# Reading a minibinder's interface with a guanylate cyclase domain

The starting design is a 66-residue minibinder with four strands and a helix. It lays its sheet against the helices of its target, a guanylate cyclase domain-containing protein from Lachnospiraceae.

Target sequence: MSNEPNGFAKYLVIFVDILGSQNRVDFQETYKINKIFHEELERNKQNDMMHTVYFRKIYTFSDCAYIFYGFKDGISDERKDEGELFKVALCNCEPIFLRFIKERILFRGGISYGDAYVDPSKSMFFGDAVNKAYKMESEIAIHPRIVIDDYIAEAVLENISSVKYKIVAKNPEYISILGGGTGS

Starting design: MIEIYRLENGLKFVYAKVERDGKTFKIYLLISKGILFAASVKGVKDPEDQKFVDRVIERIVEFVDS

Computed backbone of the complex, before any changes:
């Protein structure tokens, strides 16, 4: 029987908050939001059954959600590629956010990586990664609706930087626009 | 400067390194079908930095959008 000292594991944590819900709760709109979350995660779980080392869990509460991505229990350290985990999580979230945009559902949130405890049977979760994802939504929201922890972004870049079909561009008009604002 | 990586299903990961007035900004974007939905930015220290970076991001999204 394995006894981990503190029970934490590493998770990518996505916190999503739906905007514009503060006045009253409409059943059809709230049900649609929750349905989108669960349908897309269920679709991904079907793919998991074939080739996956990844654990996924979503918890929805009213107008927000926490989504967890980690490694399944018993996976050897050699199979735990963080960069691939992050890519999987980001790619799996795209359909959710695109459906929200298509349905004109406004949202914001944060994506963090770190220690968390996740109990799939008790709707219980906590940890530094959970707190960080929430704080990113409340304090560090910039132009895009979702803020990504820079550790995740850097790890994904490192993982994909060996890909042969990257596009490196210098746009003279782009450079000119960037420089034009500094003369003042 | 701007590196664009294609991931699955048309999702693009964009890395941009921009220098201005002795400051360096590192910008990481997730763009799909011309829509920016997630980002990470390093180097912003004040509101003027943020205004500049926001304009850079808007131009990148326009450039990447086919």
């Amino acid at each position: 029987m394995s006894n981990e000292p503190n029970g934490f594991a590493k998770y990518l944590v996505i916190f999503v908050d739906i905007l514009g819900s503060q006045n009253r709760v409409d059943f059809q709109e709230t049900y649609k939001i929750n349905k989108i979350f669960h349908e897309e995660l269920e679709r991904n779980k079907q793919n998991d059954m074939m080739h996956t080392v990844y654990f996924r869990k979503i918890y929805t509460f009213s107008d927000c959600a926490y989504i967890f991505y980690g490694f399944k229990d018993g996976i050897s350290d050699e199979r735990k590629d963080e960069g691939e985990l992050f890519k999987v999580a980001l790619c799996n979230c795209e359909p959710i956010f695109l459906r929200f945009i298509k349905e004109r559902i406004l949202f914001r949130g944060g994506i963090s990586y770190g220690d968390a405890y996740v109990d799939p049977s008790k709707s219980m979760f906590f940890g530094d990664a959970v707190n960080k994802a929430y704080k990113m939504e409340s304090e560090i929201a910039i132009h895009p609706r979702i803020v990504i922890d820079d550790y995740i972004a850097e790890a994904v870049l490192e993982n994909i930087s060996s890909v042969k079909y990257k596009i490196v561009a210098k746009n003279p008009e782009y450079i000119s626009i960037l420089g034009g604002g500094t003369g003042s | 400067m701007i590196e664009i990586y294609r991931l699955e299903n048309g999702l693009k990961f964009v890395y941009a390194k921009v220098e201005r007035d002795g400051k360096t900004f590192k910008i990481y974007l997730l763009i799909s079908k011309g829509i920016l939905f997630a980002a990470s930015v390093k180097g912003v220290k004040d509101p003027e930095d943020q205004k500049f970076v926001d304009r850079v991001i808007e131009r990148i999204v326009e450039f990447v959008d086919s």

Binder strand 1 pairs with the backbone of target I167, and strand 4 with target I146 and I148. Between them, binder Y5, F13 and Y15 gather around target L157, while the binder's helix reaches target Y174 and L178. Every structure and outcome here is computed, with a prediction rather than an assay deciding each comparison. Each variant is made from the current lead, the best design so far.

## The paired strands and their neighbors

The first variant changes L to V at position 7, which touches target C91 and I160, and S to D at position 40, which hydrogen-bonds to the backbone of target I148. Does this undermine the predicted binding? Yes, severely: no reliable pose emerges. Valine shortens a hydrophobic contact, and aspartate may bring unwelcome charge near target D150; either could be responsible.

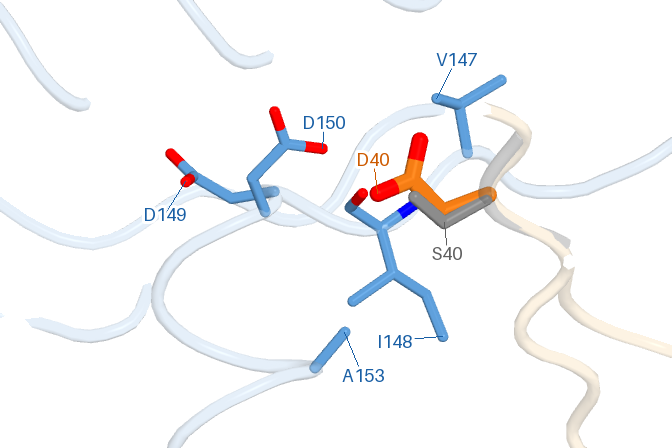
S to D at binder position 40 beside target I148, D149 and D150, with the old side chain gray, the new one orange and target residues blue. Each close-up shows one of several predicted models, with close polar atoms joined by dashes; only those that persist from model to model count as bonds in the text.

Next come R to E at position 6, which rests on target I167, and F to I at position 37, which lies against target E94 and F97 and pairs with I146. Is this an upgrade or a downgrade? A predicted upgrade, and it becomes the current lead. Binder E6 has no lasting contact, I37 keeps only target F97, and binder F63 gains target Y174. These contacts do not readily explain the gain.

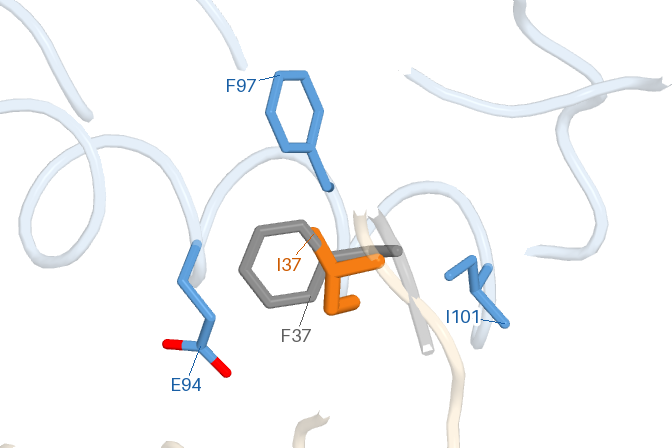
F to I at binder position 37, with target E94, F97 and I101.

Now take Y to E at position 5, Y to F at position 15 and F to Y at position 63. Both old tyrosines touch target L157, with Y5 also covering I160 and S161, while binder F63 meets target K170 and Y174. Is this variant predicted to bind better? No, far worse, with no dependable placement. A charge on the hydrophobic patch is a plausible cause, though it is not tested alone.

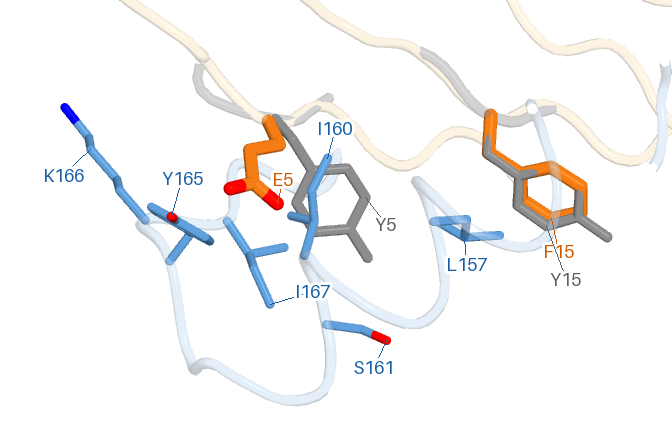
Y to E at binder position 5 and Y to F at 15, laid onto the earlier design's pose near target L157 and I160.

Another variant makes I to G at position 2, E to Q at position 3 and F to L at position 63. Binder I2 and F63 both lean on target K170, while E3 only grazes the target. Does it weaken the modelled interface? No, it keeps pace, without replacing the lead. The pose shifts, G2 and Q3 make only glancing contact, and L63 finds target I177. This flank seems able to rearrange.

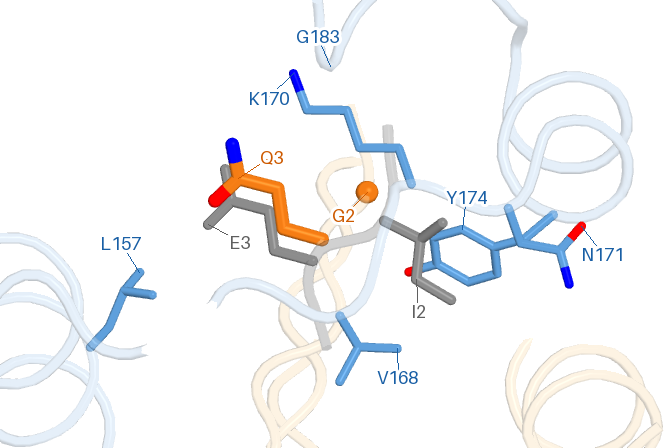
I to G at binder position 2 and E to Q at 3, near target V168, K170 and Y174.

## The sheet face and the binder's helix

Consider E to L at position 6, F to H at position 13 and D to F at position 54. Binder E6 and D54 hardly engage the target, whereas F13 nestles among target A153, V156, L157 and I160. Upgrade or downgrade? A steep predicted downgrade, with no convincing pose. The likeliest culprit is polar histidine in that hydrophobic nest.

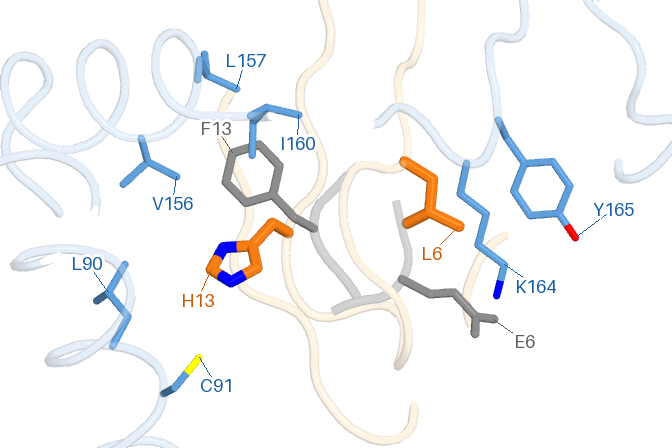
F to H at binder position 13 and E to L at 6, with target residues including V156, L157 and I160.

The next substitutions are Y to H at position 5, on the target's L157 patch; A to K at position 39, whose backbone pairs with target I146 and I148; and F to A at position 63, beside target Y174. Is this the better predicted binder? No, it is worse. Binder K39 retains the pairing and H5 bonds to the backbone of target S162, but the pose shifts, A63 moves to target I177, and binder V56 loses target L178. A new hydrogen bond apparently need not repay disturbed packing.

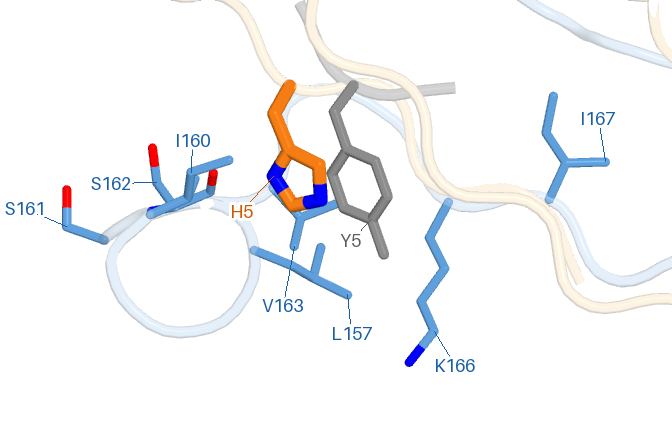
Y to H at binder position 5, with target L157, I160, S162 and V163.

What about S to G at position 32, A to L at position 38 and R to Y at position 59? Binder S32 bonds to target E94, A38 fits against target I146 and I148, and R59 touches target L178. Do these undercut the lead? Yes, the prediction is far worse and settles on no clear pose. Leucine may crowd the paired strands, although the lost serine bond could also matter.

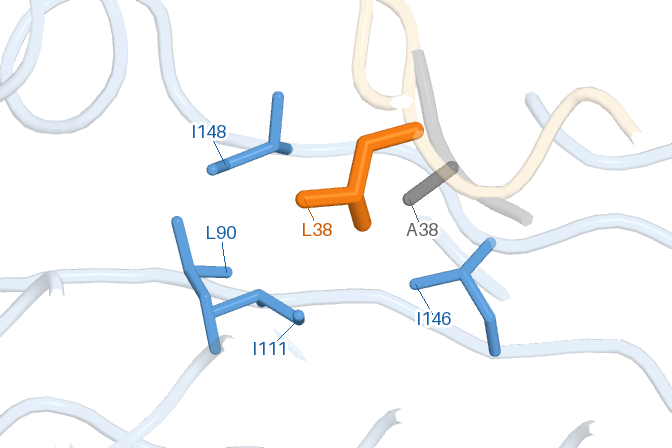
A to L at binder position 38, with target L90, I111, I146 and I148.

Now try F to I at position 13, in the hydrophobic nest; S to I at position 40, against target I148; and F to V at position 63, by target Y174. Is that a step up or down? Far down in the prediction, again without a trustworthy pose. All three are hydrophobic, so shape may be the problem: isoleucine could underfill position 13 or overcrowd position 40.

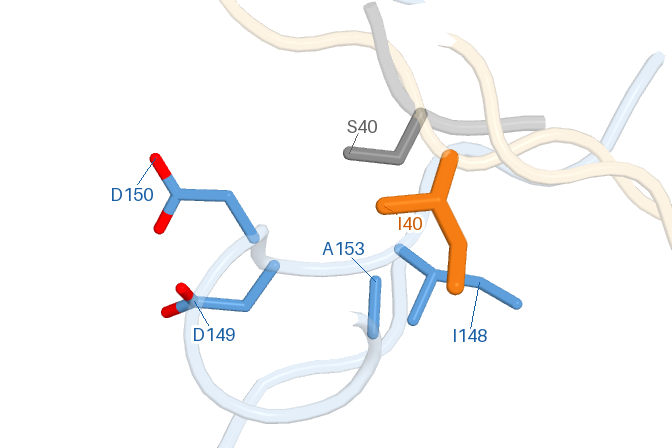
S to I at binder position 40, with target I148, D149, D150 and A153.

Another variant has R to M at position 20, which has no stable target contact; V to M at position 56, on target L178; and F to Y at position 63, on target K170 and Y174. Is it expected to bind better? No, comparably, and the lead stays. Binder M20 remains unengaged, M56 keeps target L178, and Y63 keeps target Y174. This tolerance suggests that tyrosine at 63 was not the main trouble earlier.

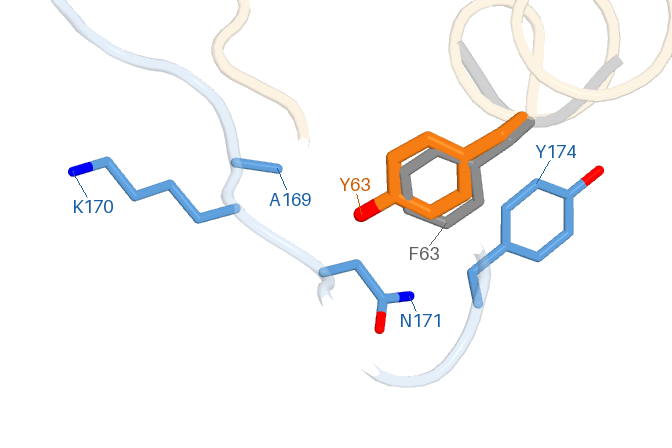
F to Y at binder position 63, with target A169, K170, N171 and Y174.

Next are Y to L at position 28, which covers target A153 and E154; R to Q at position 55, which has no persistent contact; and F to I at position 63, by target Y174. Does this erode predicted binding? Yes, greatly, leaving no credible pose. Losing the broad ring at 28 may uncover the target helix, but the other substitutions cannot be cleared.

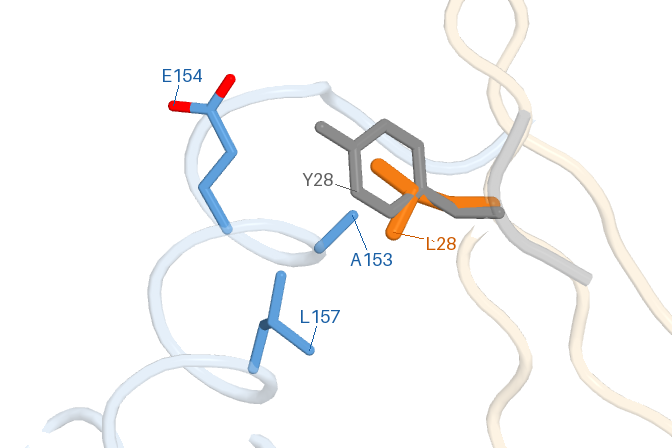
Y to L at binder position 28, with target A153, E154 and L157.

## Strand 1, strand 4 and the surrounding contacts

Take I to L at position 2, which touches target K170; Y to F at position 5, on target L157, I160 and S161; and R to E at position 59, on target L178. Upgrade or downgrade? A predicted upgrade, carried forward as the current lead. Binder F5 packs against target L157, I160 and I167, L2 pairs with the backbone of target N171, and E59 hydrogen-bonds to target Y174, S176 and I177. Binder E3 also gains a salt bridge to target K170. Both a less polar ring and better anchoring along this flank may contribute.

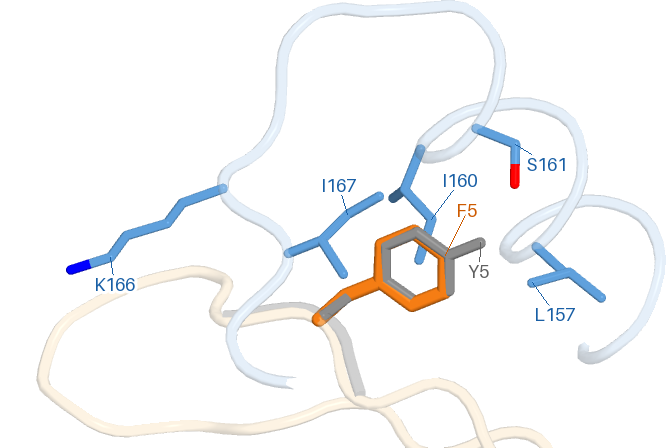
Y to F at binder position 5, with target L157, I160, S161 and I167.

On strand 4 come A to G at position 38, A to Q at position 39 and S to A at position 40. The old residues all lie along target I148, with A39 supplying backbone pairing and S40 a hydrogen bond. Is this variant predicted to bind better? Yes, and it takes over as the current lead. Binder Q39 keeps the pairing and bonds to target R145, G38 only brushes the target, and A40 rests on target I148. Binder I37 regains its backbone bond to target I146. Small neighbors may let the strand settle while glutamine reaches a polar partner.

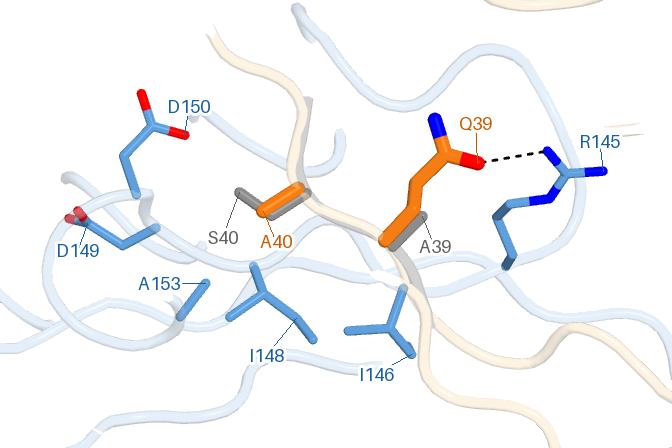
A to Q at binder position 39 and S to A at 40, with target R145, I146 and I148.

Now consider M to F at position 1, which skims target P172; F to M at position 5, on target L157 and I160; and L to N at position 11, on target C91 and E94. Do they undermine the lead? Yes, predicted binding is far worse. The pose shifts, F1 meets target K166, and M5 retains its partners. Binder N11 bonds to target E94 but leaves C91, perhaps a poor exchange of hydrophobic cover for a polar contact.

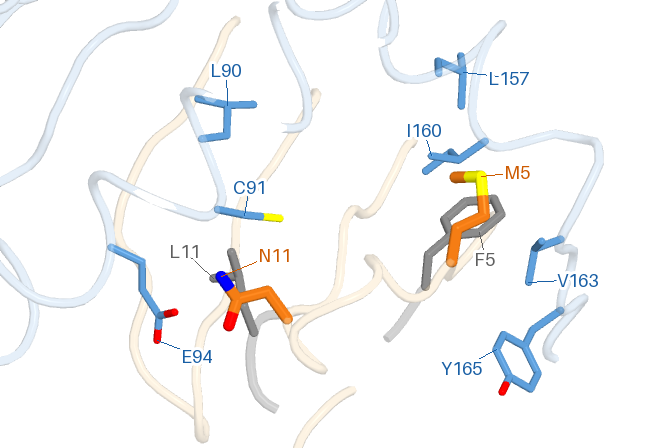
F to M at binder position 5 and L to N at 11, with target C91, E94, L157 and I160.

Another combination is F to E at position 5 and Y to F at position 15, both on target L157, with Q to I at position 39, which bonds to target R145. Up or down? A large predicted downgrade. In the shifted pose, binder F15 still touches target L157, but E5 keeps only target I160, and I39 loses the side-chain bond. Glutamate again looks ill suited to the patch, although both variants containing it also carry F15.

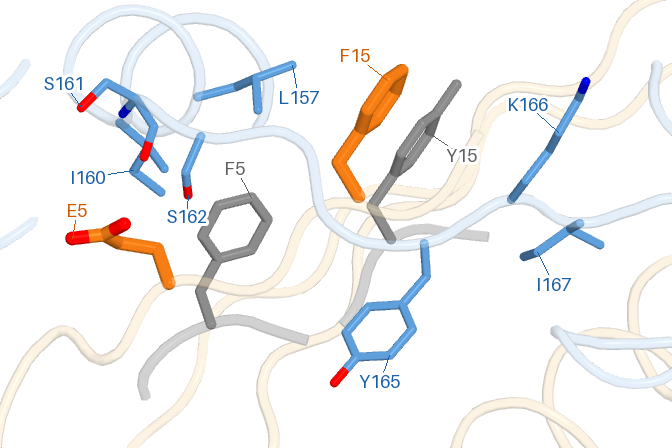
F to E at binder position 5 and Y to F at 15, with target L157, I160 and I167.

Next come E to N at position 8, against target C91, and D to E at position 21, in a loop with no steady contact. Is this the stronger predicted binder? No, it is about level, so the lead is unchanged. Binder N8 and E21 barely reach the target, and binder L7 trades target C91 for K87. These peripheral positions seem forgiving.

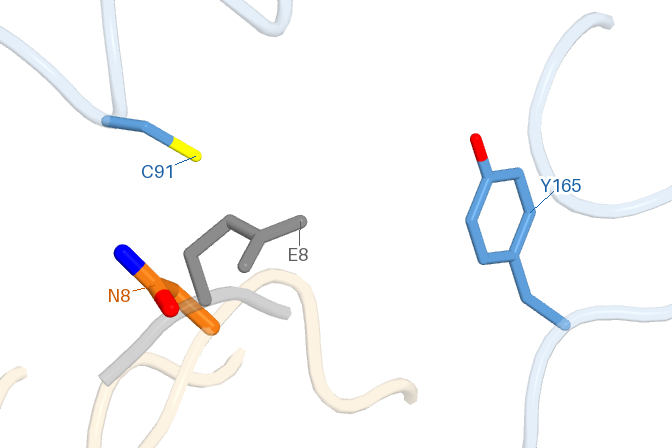
E to N at binder position 8, with target C91 and Y165.

Then take F to M at position 5, on target L157 and I160, and E to W at position 59, which bonds to target Y174 and touches L178. Does this undermine the modelled binding? Yes, it is worse. The pose shifts, M5 adds target V163, W59 moves to target I175, and binder F63 loses target Y174. Flexible methionine may seat less firmly than a ring, or bulky tryptophan may displace the helix.

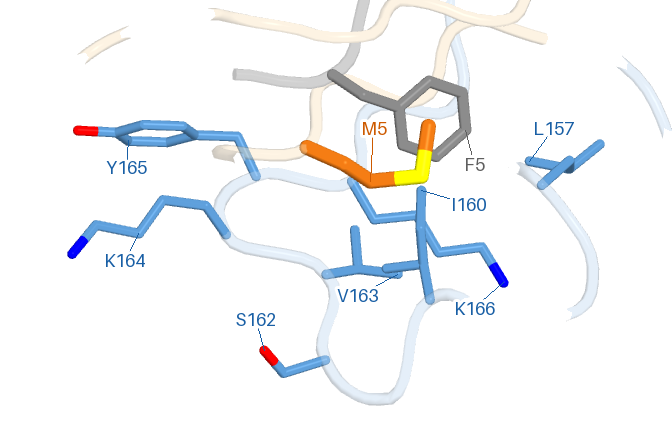
F to M at binder position 5, with target L157, I160 and V163.

## The whole interface

The best design is the lead produced by the substitutions at positions 38 to 40. It carries binder L2, F5, E6, I37, G38, Q39, A40 and E59, and is predicted to bind far better than the start, with a confidently modelled interface.

Final design: MLEIFELENGLKFVYAKVERDGKTFKIYLLISKGILIGQAVKGVKDPEDQKFVDRVIEEIVEFVDS

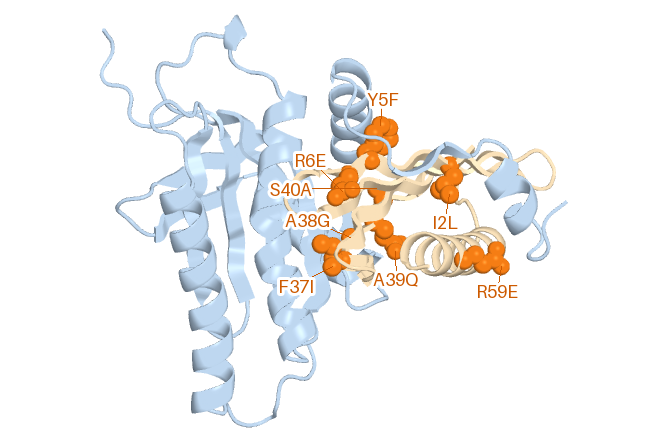
The whole final complex, with the target pale blue, the binder pale orange and side chains that differ from the start as orange spheres.

What does this target want? Since substitutions always come in groups, each preference is an inference. The predictions favor aromatic cover over the target helix bearing A153, L157 and I160, supplied by binder F5, F13, Y15 and Y28. They also favor leucines at binder positions 7 and 11 near target C91, and S32 bonded to target E94.

Along target I146 and I148, they favor intact backbone pairing, small residues at binder positions 38 and 40, and glutamine at 39 reaching target R145. On the other flank, binder E3 and E59 provide polar contacts to target K170 and Y174, while position 63 tolerates some variation.

The predictions argue against charged or strongly polar side chains on the hydrophobic patch, replacing its aromatic rings with aliphatic chains, and adding bulk at binder positions 38 and 40 or negative charge at 40.